The starting design is a nanobody modelled against a bacteriophage head-tail adaptor from Pannonibacter, with its CDR3 lying across a patch of target strands and an adjoining loop.

Target: MSGAGDLRRLVRLWKPERTADAGGAAQTSFEDMGADHAAVRLRSQAERASDARADGVATHEIRLRHREDIAGGWRIADGAKSYRVLAAADPDGRRCWTQCLCEEEEA

Starting nanobody: QLQLVESGGGLVQAGGSMRLSCAASRNIDDYAMGWHRQAPGKQRELVAKIYRGSTDYADSVKGRFTISRDNTKNTVYLQMNSLKVEDTAVYYCAARLAYSVIIYWGQGTQVTVSS

The predicted pose of the binder on its target:
Amino acid sequence: MSGAGDLRRLVRLWKPERTADAGGAAQTSFEDMGADHAAVRLRSQAERASDARADGVATHEIRLRHREDIAGGWRIADGAKSYRVLAAADPDGRRCWTQCLCEEEEA
Amino acid sequence: QLQLVESGGGLVQAGGSMRLSCAASRNIDDYAMGWHRQAPGKQRELVAKIYRGSTDYADSVKGRFTISRDNTKNTVYLQMNSLKVEDTAVYYCAARLAYSVIIYWGQGTQVTVSS
């Protein structure tokens, strides 16, 4: 059973906002929602193959202490790596954890 | 805020070598730096990236291209050896501050490999 000590990676959370650029095209910007600690797990090839999604490929699972704000479209930055949150949920309903299904993004 | 200017592109024969440079307008110690390329009619693809002492390359360029950085000059390099016609593209420098999701892009430099 995982505990808070398993949340060993320092990450920074980014919330999407929509902003028009000078050319008038819509452009996503991000609000810095601060640091948190996370457990980051690469999903196996079998897990990725069995999980058909229209919104992306869930390459990683990222676990945080319980928080209600994180949602699809958010980014989790782990040093030089960035992850797009596809879905976030309380995995056992106990308000202890937030489990995020994420797609790793290239820089 | 952060500005990136690529240079060193041009025409080269297949099998030749070329070095691209990317000059940054400020210190890049804490940035993940990368090179991307976009061939006509294709999507932009990652070529190489460097963060601190760690590098990574696209499979299509491994063993032929080398990314490096000189933080005292705020400059990132891409050494391209054994060039192929399929390496023809506009090459872009990119920078992202660690723990951020904002990417800064250069304007690009054309590399053309003739057979």
């Amino acid at each position: 059973m995982s505990g808070a000590g398993d949340l060993r990676r320092l990450v920074r959370l980014w919330k999407p906002e929509r902003t028009a650029d000078a050319g008038g095209a819509a452009q996503t910007s991000f609000e810095d929602m601060g640091a948190d600690h996370a457990a980051v797990r690469l999903r196996s090839q079998a897990e990725r193959a069995s999980d058909a999604r229209a919104d992306g490929v869930a390459t990683h699972e990222i676990r945080l202490r319980h928080r209600e704000d994180i949602a699809g479209g958010w980014r989790i930055a782990d040093g030089a790596k960035s992850y797009r949150v596809l879905a976030a949920a309380d995995p056992d309903g106990r308000r202890c954890w937030t489990q995020c299904l994420c797609e790793e993004e290239e820089a | 805020q952060l500005q990136l200017v690529e240079s060193g592109g041009g025409l080269v024969q297949a099998g030749g070598s070329m070095r691209l440079s990317c000059a940054a307008s400020r210190n890049i110690d804490d940035y993940a730096m990368g090179w991307h390329r976009q061939a006509p009619g294709k999507q932009r693809e990652l070529v190489a990236k460097i963060y601190r002492g760690s590098t990574d390359y696209a499979d299509s360029v491994k063993g032929r291209f080398t990314i490096s950085r000189d933080n005292t000059k705020n400059t990132v390099y891409l050494q391209m050896n054994s060039l192929k016609v399929e390496d023809t593209a506009v090459y872009y420098c990119a920078a992202r501050l660690a723990y951020s999701v904002i990417i800064y892009w250069g304007q690009g430099t054309q590399v053309t490999v003739s057979s």

All structures and effects on binding here are a prediction model's plausible guesses, not measurements. Numbering runs sequentially along each chain, without an antibody scheme, and residues belong to the binder unless marked as the target's.

In CDR3, Y99 rests against target V11, R12, D78 and G79, while its backbone hydrogen-bonds to target W14 and the G79 backbone. S100 touches target W14, and V101 sits against target W14, F30 and R75. At the target loop, A98 meets target G79, R96 bonds to the backbone of target A80, and Y51 of CDR2 leans on that same alanine. Framework L46 and CDR3's I103 reach the target's terminal E106 and A107, respectively.

Round 1 tries R96→K + S100→H, which is computed to be neutral, so the start remains the baseline. Lysine keeps the bond to the target A80 backbone and adds contact with target A107, while histidine still touches target W14. Each appears able to cover its predecessor's role.

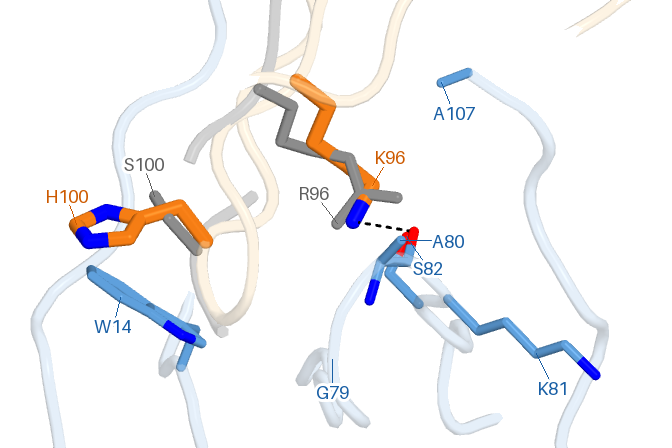
R96→K + S100→H, with old side chains in gray, new ones in orange, and target residues including W14, A80 and A107 in blue. Here and below, any dashes link polar atoms that lie close in one sampled model; the text counts only contacts that most of the models share.

In round 2, Y51→V + Y99→F is computed to be strongly unfavorable. The pair shortens the side chain on target A80 and removes the hydroxyl from the ring beside target R12 and D78. No reliable pose emerges, and either change could be responsible.

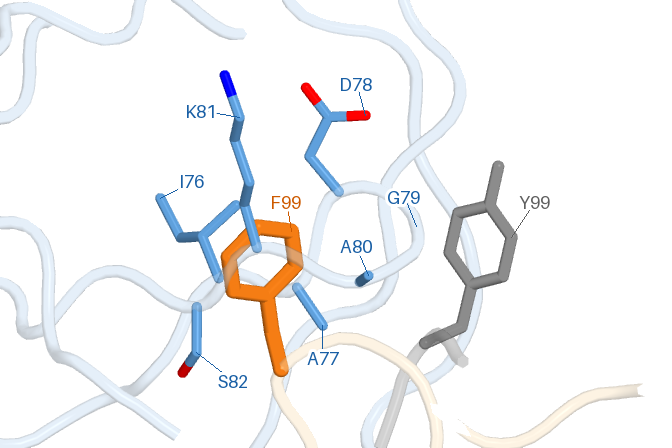
Y99→F laid onto the earlier pose, near target D78, G79 and A80.

Round 3 brings A32→V + R52→D, computed to be strongly favorable and adopted as the baseline. In CDR1, alanine only grazed target A80, whereas the larger valine packs against it. K49 also gains a hydrogen bond to the target E106 backbone. Position 52 in CDR2 has no stable contact before or after. Better nonpolar packing is a plausible reason, though the charge reversal may contribute.

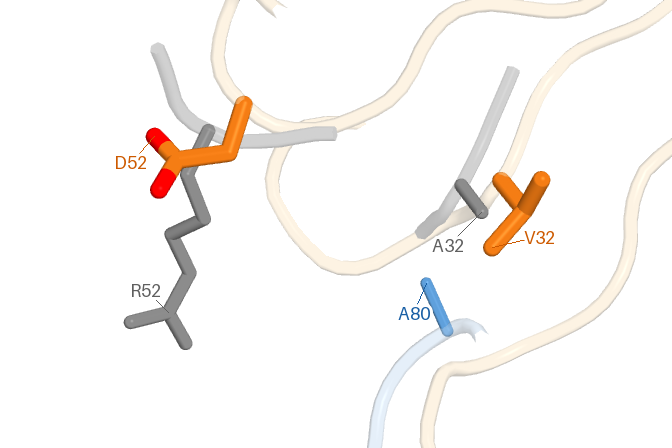
A32→V + R52→D, shown with target A80.

V101→Y, in round 4, is computed to be highly unfavorable. Valine fitted against target W14, F30 and R75, but with tyrosine the binder cannot be placed confidently. The ring may be too bulky for that surface.

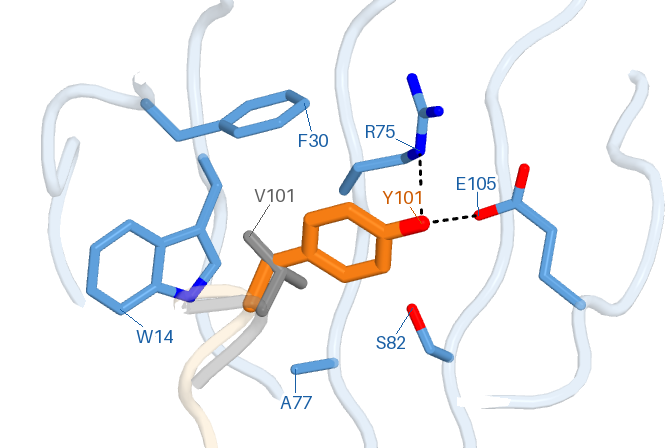
V101→Y beside target W14, F30 and R75.

Round 5 tests V32→A + Y99→N, and the computed effect is very unfavorable. It withdraws the valine from target A80 and puts a short amide in place of the ring on target V11 and R12. The resulting pose is too uncertain to show which matters.

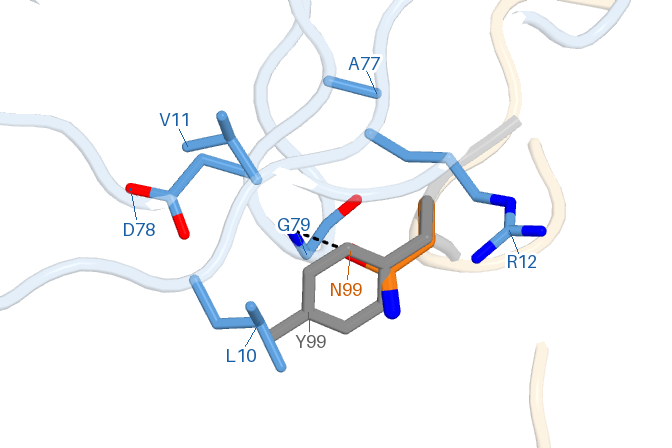
Y99→N near target V11, R12 and D78.

For round 6, A98→M + Y99→E is computed to be unfavorable. Methionine reaches target A80 as well as G79. Glutamate retains the backbone bonds and adds a bond to the target G79 backbone, but loses the tyrosine's packing. That loss, or a negative charge near target D78, may be the cost, although methionine cannot be cleared.

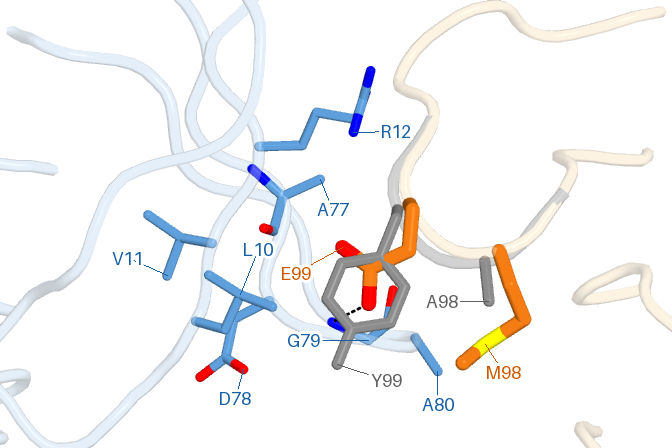
A98→M + Y99→E with target R12, D78, G79 and A80.

The round 7 substitution, S100→N, is computed to be unfavorable. Asparagine touches target W14 as serine did, and H36 gains contact with target A107, so the contacts do not explain the decline.

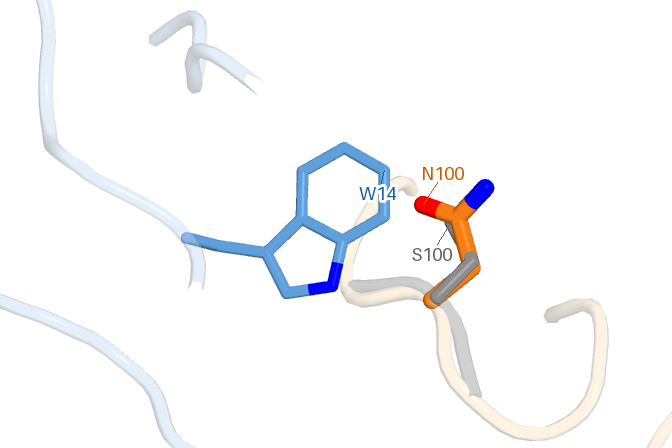
S100→N beside target W14.

Round 8 combines K49→R + V101→W, a pair computed to be strongly unfavorable. It replaces the lysine bonded to the target E106 backbone and the valine against target W14 and F30, leaving no dependable pose. Crowding by tryptophan would fit round 4, but is not isolated here.

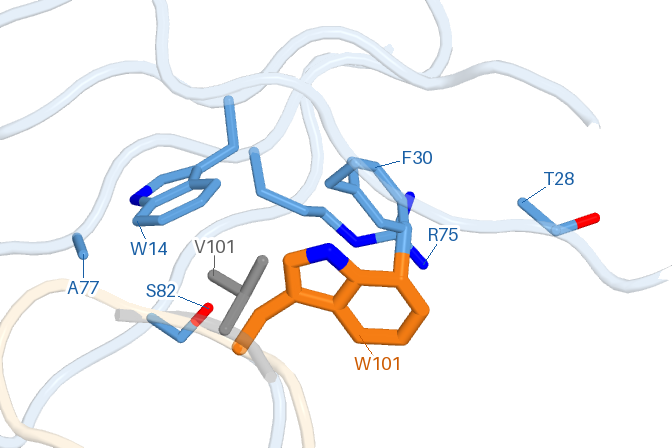
V101→W near target W14, F30 and R75.

With R96→S + Y99→I, round 9 is computed to be highly unfavorable. The baseline's arginine bonds to the backbone of target A80 and A107, a span serine probably cannot cover. Isoleucine also puts a branched chain where a flat ring lay on target R12. The variant's own contacts remain unresolved.

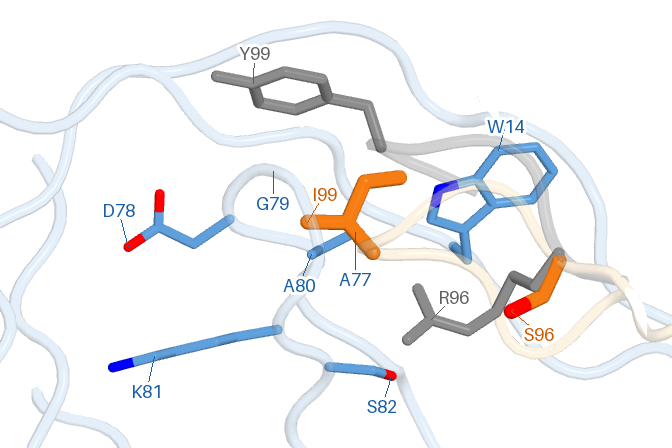
R96→S + Y99→I laid onto the earlier pose, with target W14, G79 and A80.

In round 10, the computed result for S100→A + V101→D is very unfavorable. Both original residues touched target W14, and the new pair yields no trustworthy placement. Burying a carboxylate against the target's W14 and F30 rings would likely be costly, though losing the serine hydroxyl may also matter.

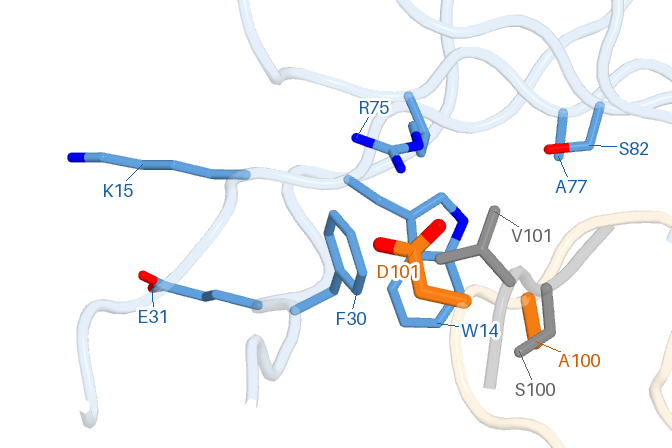
S100→A + V101→D laid onto the earlier pose, near target W14, F30 and R75.

Round 11, V32→T + D52→R, is computed to be unfavorable. Threonine, shaped like valine but polar, only brushes target A80 and A107. The bonds from K49 to target E106 and from R96 to target A107 disappear, although H36 gains one to the target A107 backbone. This fits a preference for nonpolar packing at 32, but position 52 again changes alongside it.

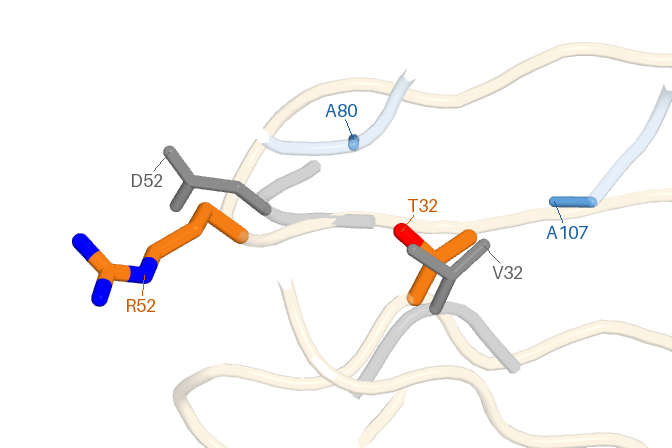
V32→T + D52→R with target A80 and A107.

Y99→S, in round 12, is computed to make little difference, and the baseline keeps tyrosine. Serine retains the backbone bond to target W14 but loses the ring's packing and the bond to target G79. New contacts may compensate: K49 bonds to the backbone of target A80, R96 bonds to that of target G79, and Y51 touches the same glycine. The ring therefore appears dispensable.

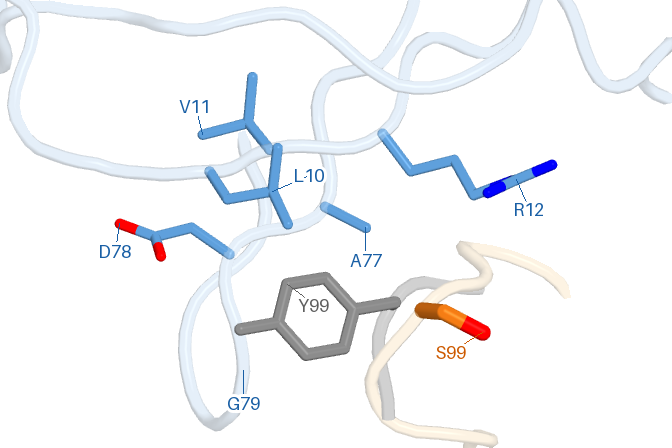
Y99→S near target V11, R12, D78 and G79.

Round 13 tries V101→F, which is computed to be strongly unfavorable. Valine's fit against target W14, F30 and R75 gives way to an uncertain pose. Since phenylalanine lacks tyrosine's hydroxyl, ring size or shape is the likelier problem for both.

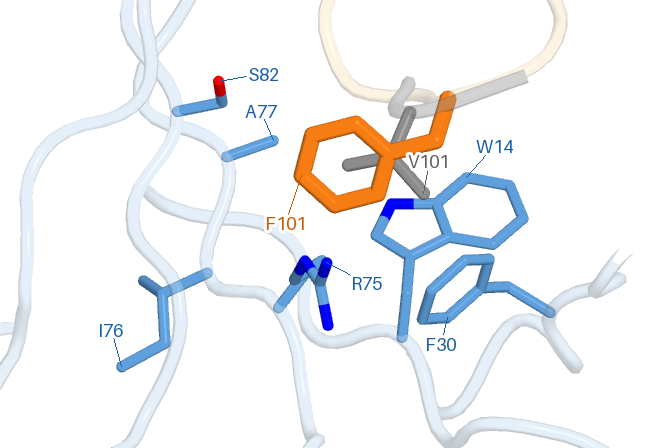
V101→F beside target W14, F30 and R75.

In round 14, I103→F is computed to be favorable and joins the baseline. Isoleucine had only glancing contact with target A107 in the preceding baseline, while phenylalanine packs against it. K49 trades its bond to target E106 for bonds to the backbone of target A80 and A107, and R96 settles against target A80. The larger side chain may help seat the target's terminus.

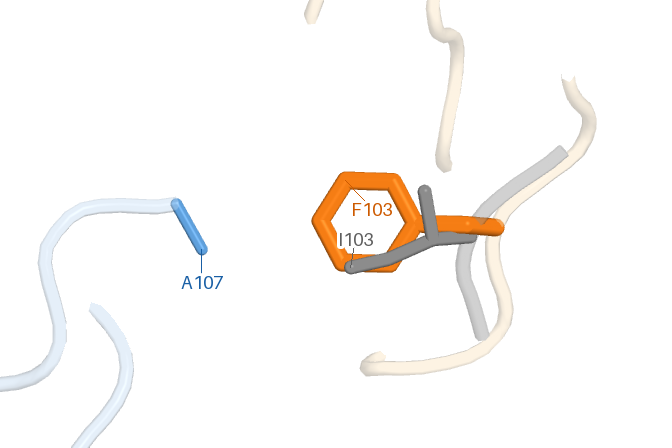
I103→F beside target A107.

Round 15 pairs Y99→N + V101→Y, with a highly unfavorable computed outcome. Asparagine keeps the backbone bonds and adds one to target G79, but its packing shrinks to target R12. Y101 retains valine's partners, reaches target A107 and hydrogen-bonds to target E105. These additions do not rescue the pair, perhaps because accommodating the ring strains the fit.

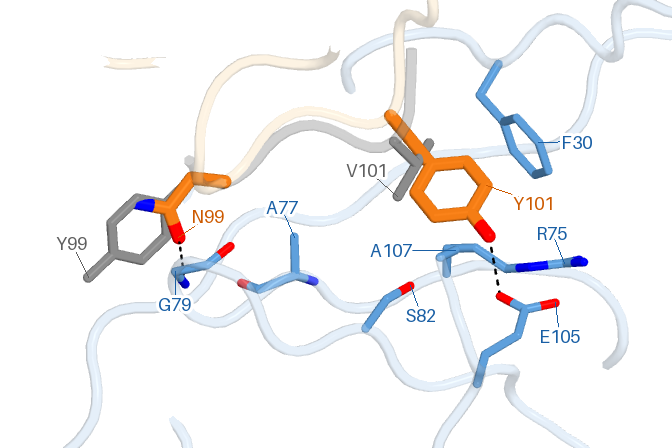
Y99→N + V101→Y with target F30, R75, G79 and E105.

K49→W + V101→W, in round 16, is computed to be very unfavorable. Tryptophan is unlikely to reproduce lysine's bridge between the backbones of target A80 and A107, and position 101 again brings bulk toward target W14. No reliable pose is available, and the two effects cannot be separated.

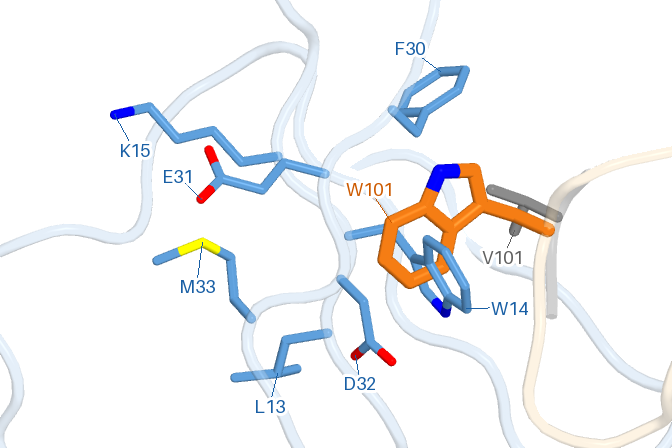
V101→W laid onto the earlier pose, near target W14 and F30.

Round 17 tests S100→V, computed to be strongly unfavorable. Serine lay against target W14, whereas valine leaves the binder's placement unclear. Histidine was tolerated in the round 1 pair, so branching near the backbone or lost polarity seems a likelier cause than size alone.

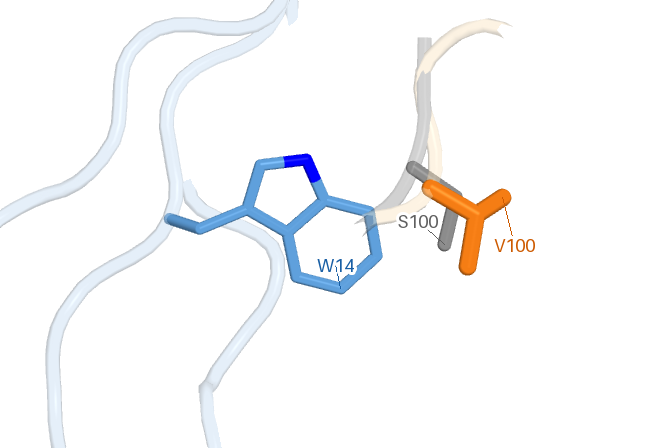
S100→V beside target W14.

The best design is the round 14 baseline, carrying A32→V + R52→D + I103→F. It is computed to be far more favorable than the start, with moderate confidence in its predicted interface.

Final nanobody: QLQLVESGGGLVQAGGSMRLSCAASRNIDDYVMGWHRQAPGKQRELVAKIYDGSTDYADSVKGRFTISRDNTKNTVYLQMNSLKVEDTAVYYCAARLAYSVIFYWGQGTQVTVSS

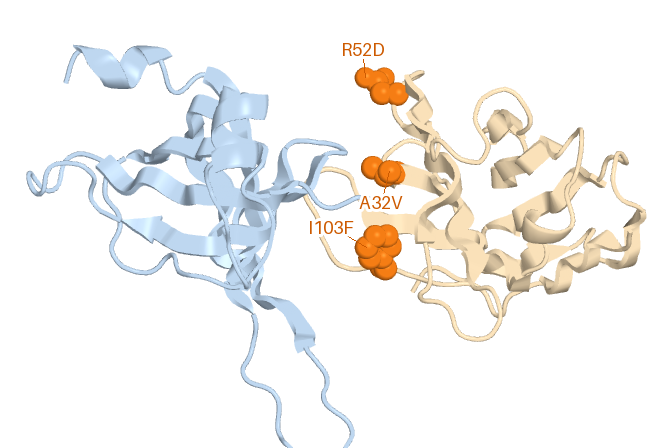
The final complex, with the target in pale blue, the binder in pale orange, and the side chains from A32→V + R52→D + I103→F as orange spheres.

Against this target, the predictions favor a compact CDR3 surface over the strands: small, polar serine at 100 against target W14, and valine at 101 against target W14, F30 and R75. Position 99 supplies a backbone bond to target W14 and accepts tyrosine or serine. Its other replacements fare poorly, but appear only in pairs.

Around the target's loop and terminus, the predictions favor nonpolar packing, with F103 on target A107 and V32 on target A80, although the valine's benefit is not separated from that of D52. The long hydrogen-bond donors K49 and R96 reach the target backbone there, while L46, Y51 and A98 complete the contact. The predictions argue most clearly against aromatic rings at 101 and valine or asparagine at 100, and more tentatively against an acid at 101.